Q: What are the two sequences?

A: The target is the UPF0178 protein SAMN05421737_10767 from Shouchella, possibly just one domain of it: MGTKRNQIVYVDADSCPVKEEIISLCETYECDVVFVCSYAHDLNAPAHIKIVQVDCHKEAVDLYILAAVKETDVCVTQDYGLASLLLMKGVYVVSPRGHRYDEKTMDEMLQSRYLSQKERRSGKKVRGGPKKFTAIERDRFKQNLASLLDGE

The starting design is a 69-residue minibinder: DSELEEKIRQFELLVEMFMEAYRKIERLRREGEGQEIKILRNINIMEKLSRLMPLSIEEVKEAYRREQQ

In silico complex, binder last:
């Protein structure tokens, strides 16, 4: 591989439903993967997969990833706040639900959250639960991560 | 000392990013109307960064003023 550093995929692992997909794709594209978690829960991963356990609070995962990433790396996270910081560093960021973050989508998500908050305050509450993680989202995630690792 | 070096790098990174967001807010305000969501995003960035470090927003602003002297 000469003097080049391998592309690394950093995973915010505490809330990631696509760990097996990440491992498989990184093996295919010969990328390194690092799972970062804030708890000592056992993660089932092959021995060559690096697992970093950080202090037991929310910010420790974010800080580790933010300090470790380089511009060519990828991060997988559902955390809007962490994603916004990683975009400032020029890192590729993908949601487990399959969308890539960029400034436009971040602005749209922020605007949508703001409008939704105002509508809930002005109207009656509507019953609803968290969305289930779907097979379509899993397939979209695999396609988008594979595209990033394939490298244009 | 390797732990200390890492903490220093982390602190310097957070401060640099905080100041970048601060300067972007100032630029967006000078650009006029239509920038409210971008300004809000950068305010949220500054708030997130502040929670990652032990310094308050006011303490970071004071450090920035000292560097400009």
């Amino acid at each position: 591989m000469g003097t080049k550093r391998n592309q690394i995929v950093y995973v915010d692992a505490d809330s990631c439903p696509v760990k097996e997909e990440i491992i498989s794709l990184c093996e295919t594209y010969e990328c390194d993967v690092v799972f970062v978690c804030s708890y000592a829960h056992d993660l089932n991963a092959p021995a060559h997969i690096k697992i970093v356990q950080v202090d037991c609070h929310k910010e420790a995962v974010d800080l580790y990833i933010l300090a470790a990433v380089k511009e060519t790396d990828v991060c997988v996270t559902q955390d809007y706040g962490l994603a916004s910081l990683l975009l400032m560093k020029g890192v590729y960021v993908v949601s487990p639900r399959g969308h890539r973050y960029d400034e436009k989508t971040m602005d749209e998500m922020l605007q949508s959250r703001y409008l939704s908050q105002k509508e809930r305050r002005s109207g009656k509450k509507v019953r609803g639960g968290p969305k289930k993680f779907t097979a379509i989202e899993r397939d979209r995630f695999k396609q988008n991560l594979a595209s990033l690792l394939d490298g244009e | 000392d390797s732990e200390l070096e890492e903490k220093i790098r982390q602190f310097e990174l957070l401060v640099e990013m905080f100041m970048e967001a601060y300067r972007k807010i100032e630029r967006l305000r000078r650009e006029g109307e239509g920038q409210e969501i971008k300004i809000l995003r950068n305010i949220n960035i500054m708030e997130k960064l502040s929670r990652l470090m032990p310094l308050s927003i006011e303490e970071v602003k004071e450090a920035y003023r000292r560097e400009q002297q």

Q: Where do they meet?

A: The binder's two helices lie across a mostly helical site. Target L63, L66, L85, M88 and L110 offer hydrophobic surface, bordered by acidic E59, D62, D79, E103 and D107. All structures and binding outcomes here are predictions, with no measurements behind them.

Q: The starting design is the incumbent, the best so far. Its I37, in helix 2, rests against target D107, L110 and Q111. Assess whether I37N damages binding.

A: It does; predicted binding suffers. Asparagine touches only D107, and the salt bridges from binder K24 and K38 disappear. A polar amide probably covers L110 less well than isoleucine.

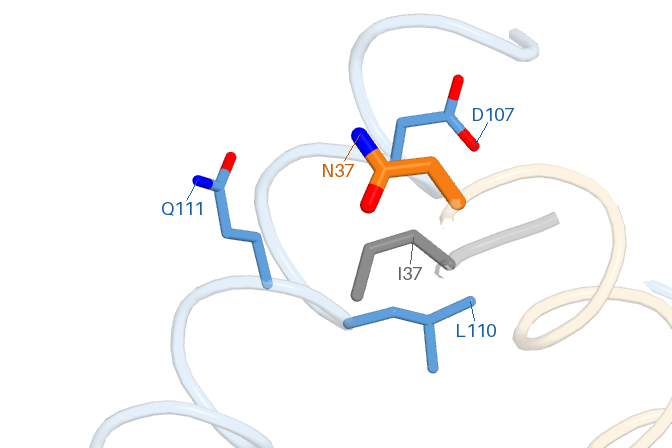
I37N beside target D107, L110 and Q111, with the old side chain gray, the new one orange and target residues blue. In every panel, a dashed line is a polar contact in that particular model; the description keeps to bonds found in a majority of the models.

Q: Binder R41, in helix 2, touches target E103 and forms a salt bridge with D107. Does R41W compromise recognition of the target?

A: Yes, modelled recognition is compromised. Tryptophan reaches target S84, M106 and L110, but the bridges from binder positions 24, 38 and 41 are gone. The added hydrophobic contact apparently cannot replace charge pairing here.

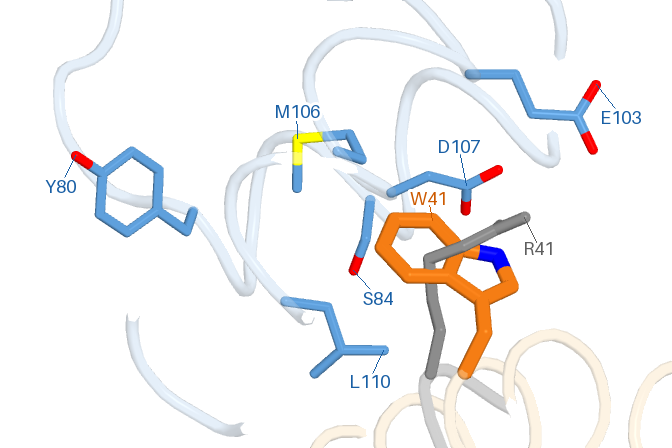
R41W with target S84, E103, M106, D107 and L110.

Q: Binder L13, in helix 1, grazes target L66, A67 and K89. In helix 2, L40 meets target L110 and L52 meets target E59. Do L13I, L40I and L52F compromise binding relative to the incumbent?

A: Yes, they are predicted to compromise it. F52 spreads over target E59, D62, L66 and L85, I40 keeps L110, and I13 only brushes K89. Binder R41 gains a bridge to E103, while K38 loses its own. Isoleucine's branching near the backbone may suit these helices less well, but no edit is tested alone.

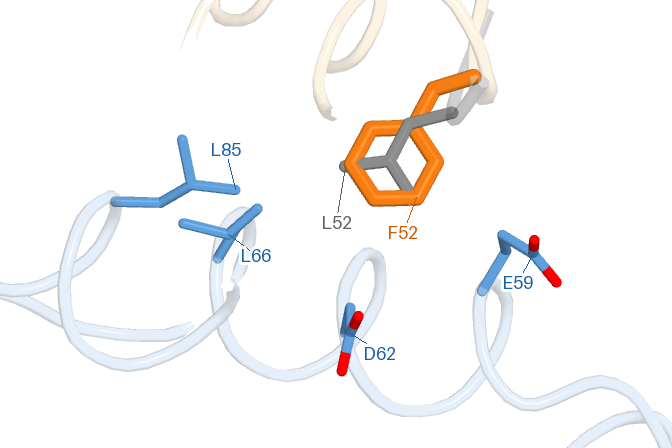
L52F with target E59, D62, L66 and L85.

Q: The next mutant changes binder L13 and L40 again, plus K38, which pairs with target D107. Assess whether L13V, K38N and L40M damage binding.

A: They do; predicted binding suffers badly. V13 just grazes target K89 and N38 just grazes D107, although M40 touches both L110 and Y114. Losing the charge pair while shortening residue 13 could explain the drop.

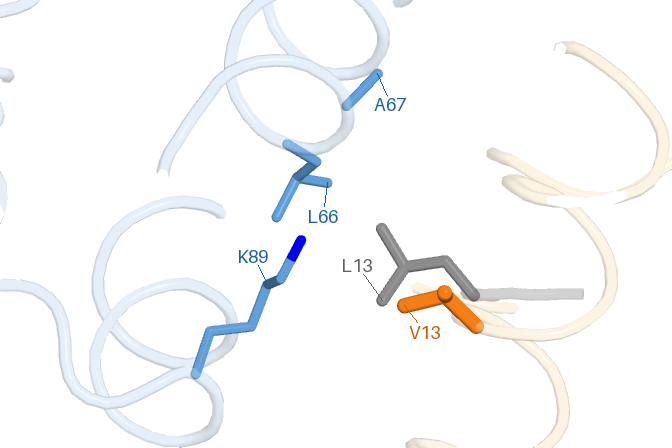
L13V with target L66, A67 and K89.

Q: Binder L52 lies against target E59. Does L52P compromise recognition?

A: Yes, predicted recognition is severely compromised, and no reliable bound arrangement emerges. Proline lacks the backbone hydrogen that a helix needs for hydrogen bonding, so it probably distorts helix 2.

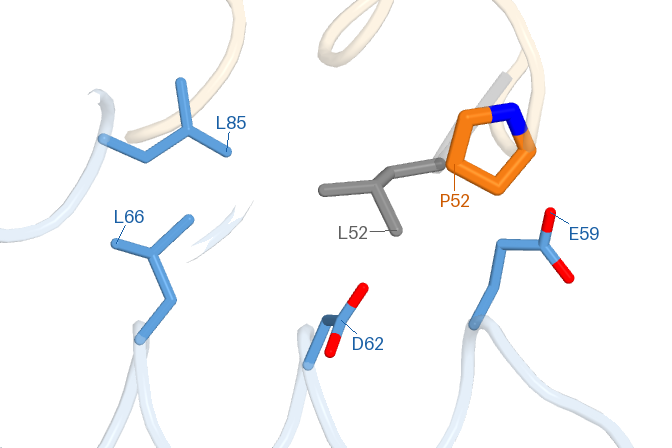
L52P, laid onto the earlier design's pose, with target E59, D62, L66 and L85.

Q: In helix 1, binder Q10 touches target L63, M17 nestles among L66, L85, M88 and K89, and E20 meets M88. Do Q10N, M17V and E20D compromise binding relative to the incumbent?

A: Yes, by a large predicted margin, leaving the binder's placement uncertain. Every edit shortens a side chain. Valine may be unable to fill methionine's hydrophobic niche, though the edits cannot be separated.

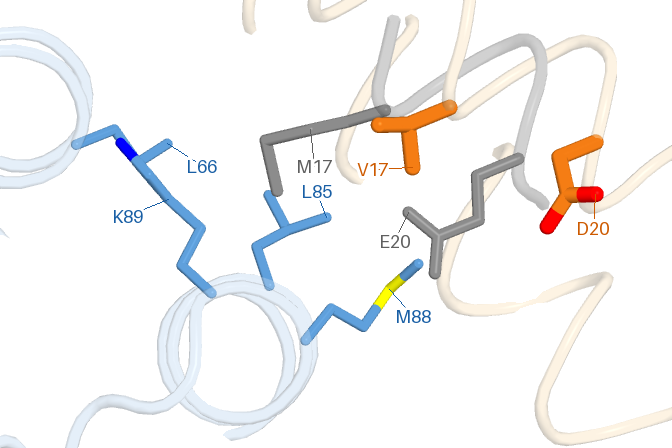
M17V and E20D with target L66, L85, M88 and K89.

Q: Binder Q10 sits against target L63. Assess whether Q10Y damages binding.

A: It does; computed binding suffers. Tyrosine keeps L63 and adds target A67, so the contacts don't explain the decline.

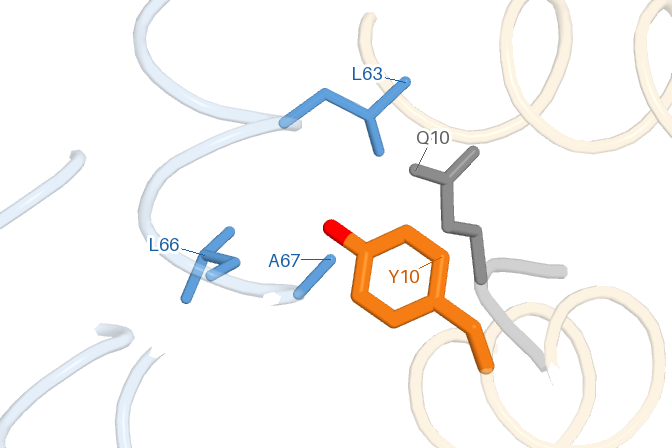
Q10Y with target L63, L66 and A67.

Q: Binder K24, in helix 1, forms a salt bridge with target E103. Does K24P compromise recognition?

A: Yes, recognition is expected to suffer. Proline makes no lasting target contact, binder M17 loses target L66, and binder K38 loses D107. These wider losses suggest a disturbed helix as well as a missing charge.

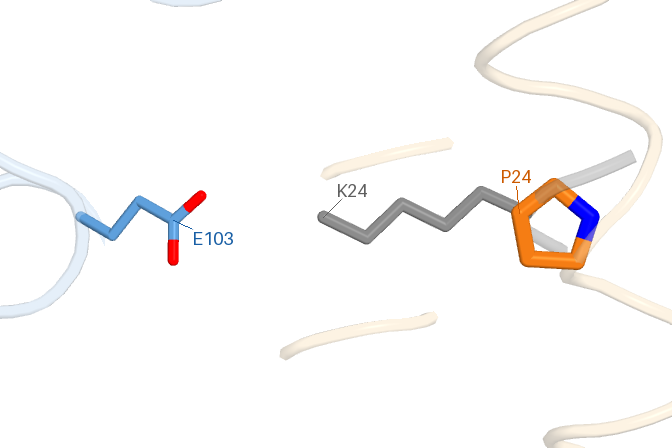
K24P with target E103.

Q: Binder Q10 touches target L63, E20 touches target M88, and E62, in helix 2, has no steady partner. Do Q10N, E20Q and E62R compromise binding relative to the incumbent?

A: No, they are a predicted improvement, and this mutant becomes the incumbent. N10 keeps L63, Q20 skims M88, and R62 has no steady partner in this model. The contacts explain little, but a more positive binder may suit the acidic site. Q10N also appeared in the mutant with M17V and E20D, so it is evidently tolerable in some company.

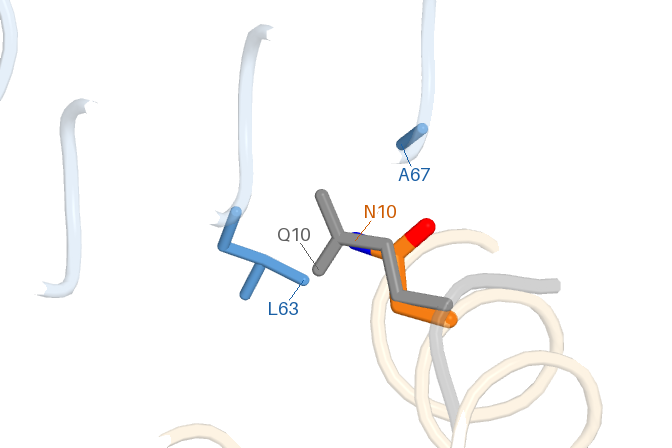
Q10N with target L63 and A67.

Q: Binder E58, in helix 2, makes no lasting target contact. Assess whether E58K damages binding.

A: It doesn't; predicted binding improves, and the edit is carried forward. The new lysine has no steady partner either. However, binder R51 now pairs with target E59, S56 meets target L63, and K48 lies closer against target D62. The charge reversal may help helix 2 settle near these acidic residues.

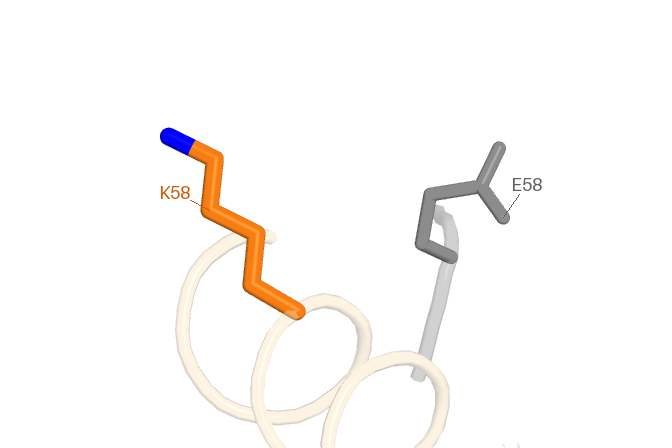
E58K, with the old binder laid onto the new pose and no target residue close enough to draw.

Q: In helix 2, binder K48 bridges to target D62 and D79 and lies over G81 and L85. Binder L49 touches L85, and R51 pairs with target E59. Do K48M, L49A and R51K compromise recognition?

A: No, predicted recognition is essentially unaffected, and the incumbent stays. M48 keeps G81 and L85, while A49 barely reaches L85. K51 touches target E59 without a salt bridge and sits near the like-charged target K58. New contacts from binder R41 and L52 may offset these losses and others at L14, K38 and L40.

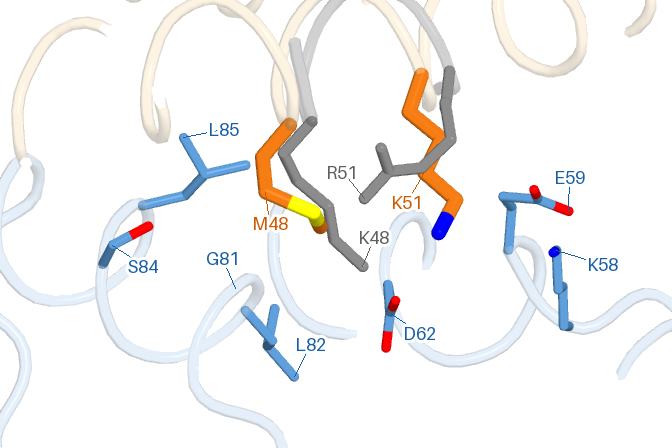
K48M and R51K with target K58, E59, D62, G81 and L85.

Q: Binder L40 rests on target L110. Does L40E compromise binding relative to the incumbent?

A: No, it roughly matches it in the predictions, so the incumbent stays. Glutamate only brushes L110, suggesting that leucine's contact there contributes little.

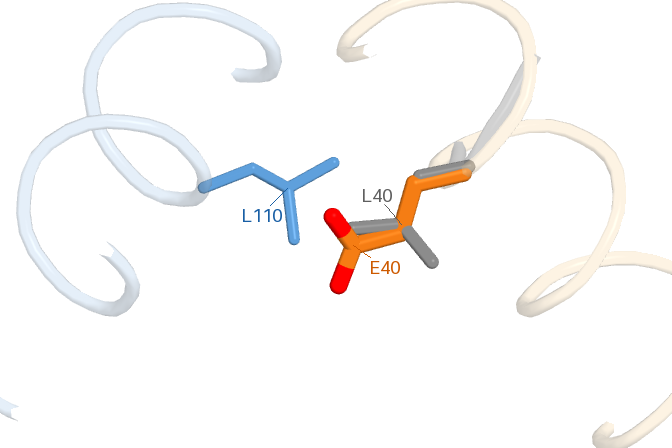
L40E with target L110.

Q: Binder K38 pairs with target D107, K48 pairs with D62 and D79, and L52 touches target E59. Assess whether K38M, K48F and L52N damage binding.

A: They do; predicted binding suffers greatly, with no dependable bound structure. Since a mutant with methionine at 48 holds up, losing that charge is unlikely to be the whole cause. Phenylalanine's bulk, the lost K38 charge or a polar residue at 52 could each contribute.

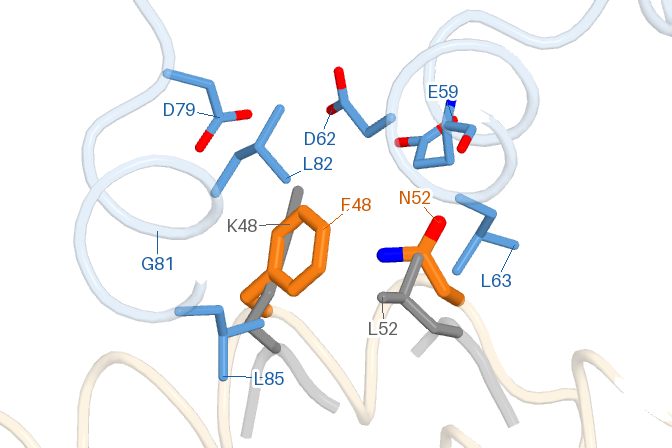
K48F and L52N with target E59, D62, D79, G81 and L85.

Q: Besides binder K48, with its bridges to target D62 and D79, helix 2 has S56 touching target L63 and its own E59 grazing L63. Do K48M, S56A and E59Q compromise recognition?

A: No, modelled recognition is about the same, and the incumbent remains. M48 again covers target G81 and L85, A56 and Q59 skim L63, and binder L55 gains target H57. Methionine plausibly stands in for lysine's hydrocarbon stem.

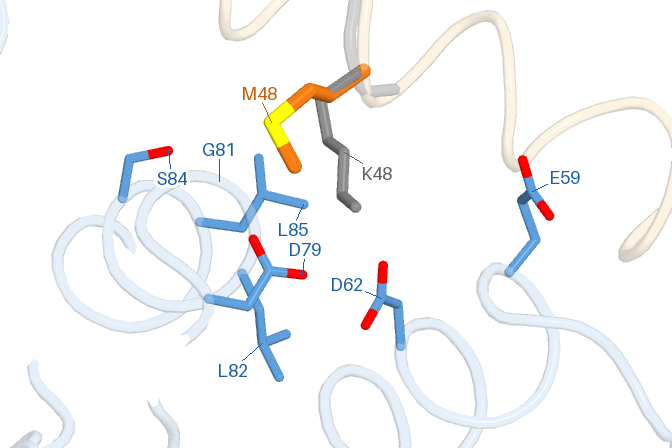
K48M with target D62, D79, G81 and L85.

Q: In the incumbent, binder N10 touches target A67, L49 touches L85, and R51 pairs with target E59. Do N10Q, L49F and R51L compromise binding relative to it?

A: Yes, they are predicted to compromise it. Q10 keeps A67, F49 adds target M88, and L51 only grazes target E59. Binder M17 loses L85, perhaps crowded out by phenylalanine. Removing the positive charge at 51 may also cost something.

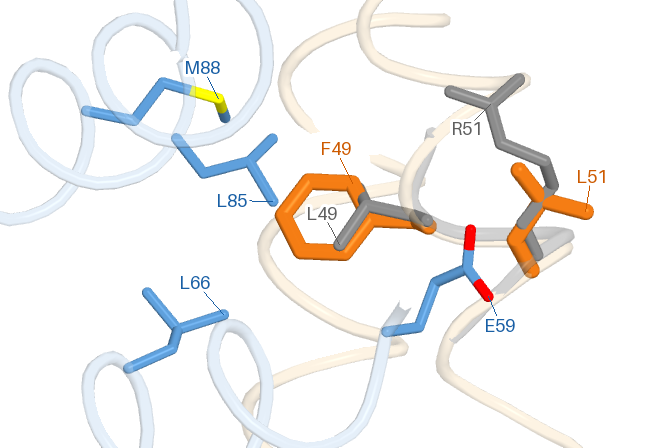
L49F and R51L with target E59, L66, L85 and M88.

Q: Binder I37 contacts target D107, L110 and Q111, L40 touches L110, and binder E59 grazes target L63. Assess whether I37T, L40W and E59P damage binding.

A: They do; expected binding suffers. T37 keeps only D107, W40 barely reaches L110, and P59 has no steady contact. Binder K38 loses its bridge, and M17 loses target L66. The pattern at 37 echoes I37N, though proline may also disrupt helix 2.

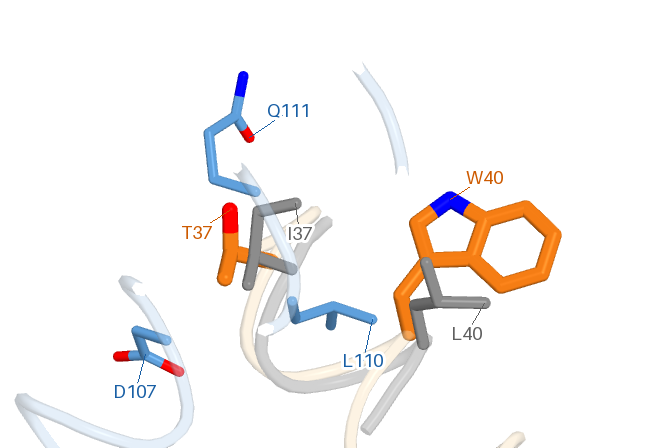
I37T and L40W with target D107, L110 and Q111.

Q: Which design is best overall?

A: The one carrying Q10N, E20Q, E58K and E62R: DSELEEKIRNFELLVEMFMQAYRKIERLRREGEGQEIKILRNINIMEKLSRLMPLSIKEVKRAYRREQQ

It is predicted to bind far better than the start. Its interface is modelled with confidence and includes a salt bridge from binder R62 to target D55.

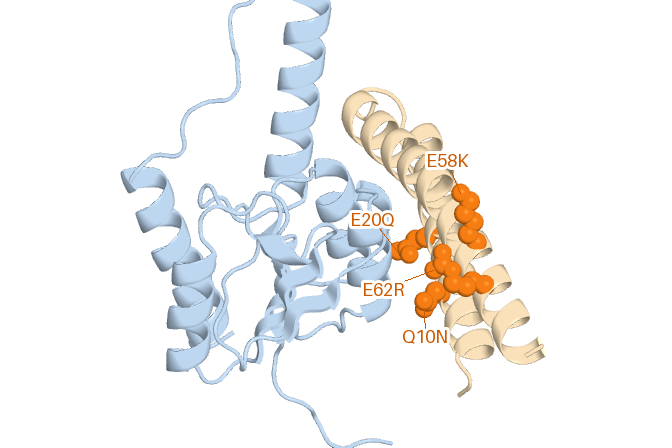
The final complex, target pale blue and binder pale orange, with side chains that differ from the start as orange spheres.

Q: What does this target want from a binder?

A: The predictions favor a hydrophobic center with positive charge around it. Binder M17, I45 and L49 cover the patch around target L85 and M88, although I45 is never varied and L49A is tolerated alongside other edits. Position 37 favors isoleucine against target L110 and Q111. Arginine at 41 and probably lysine at 38 suit target D107, while binder R51 and R62 answer target E59 and D55. Lysine rather than glutamate at 58 helps without steady contact. Position 48 accepts lysine or methionine over target G81 and L85, and position 40 tolerates even glutamate.

The predictions disfavor proline in the helices, small polar residues at 37, and aromatic rings at 10 or 41. Mutants with phenylalanine at 48, 49 or 52, or valine at 13 or 17, also fare worse, but always with other edits that may share the blame.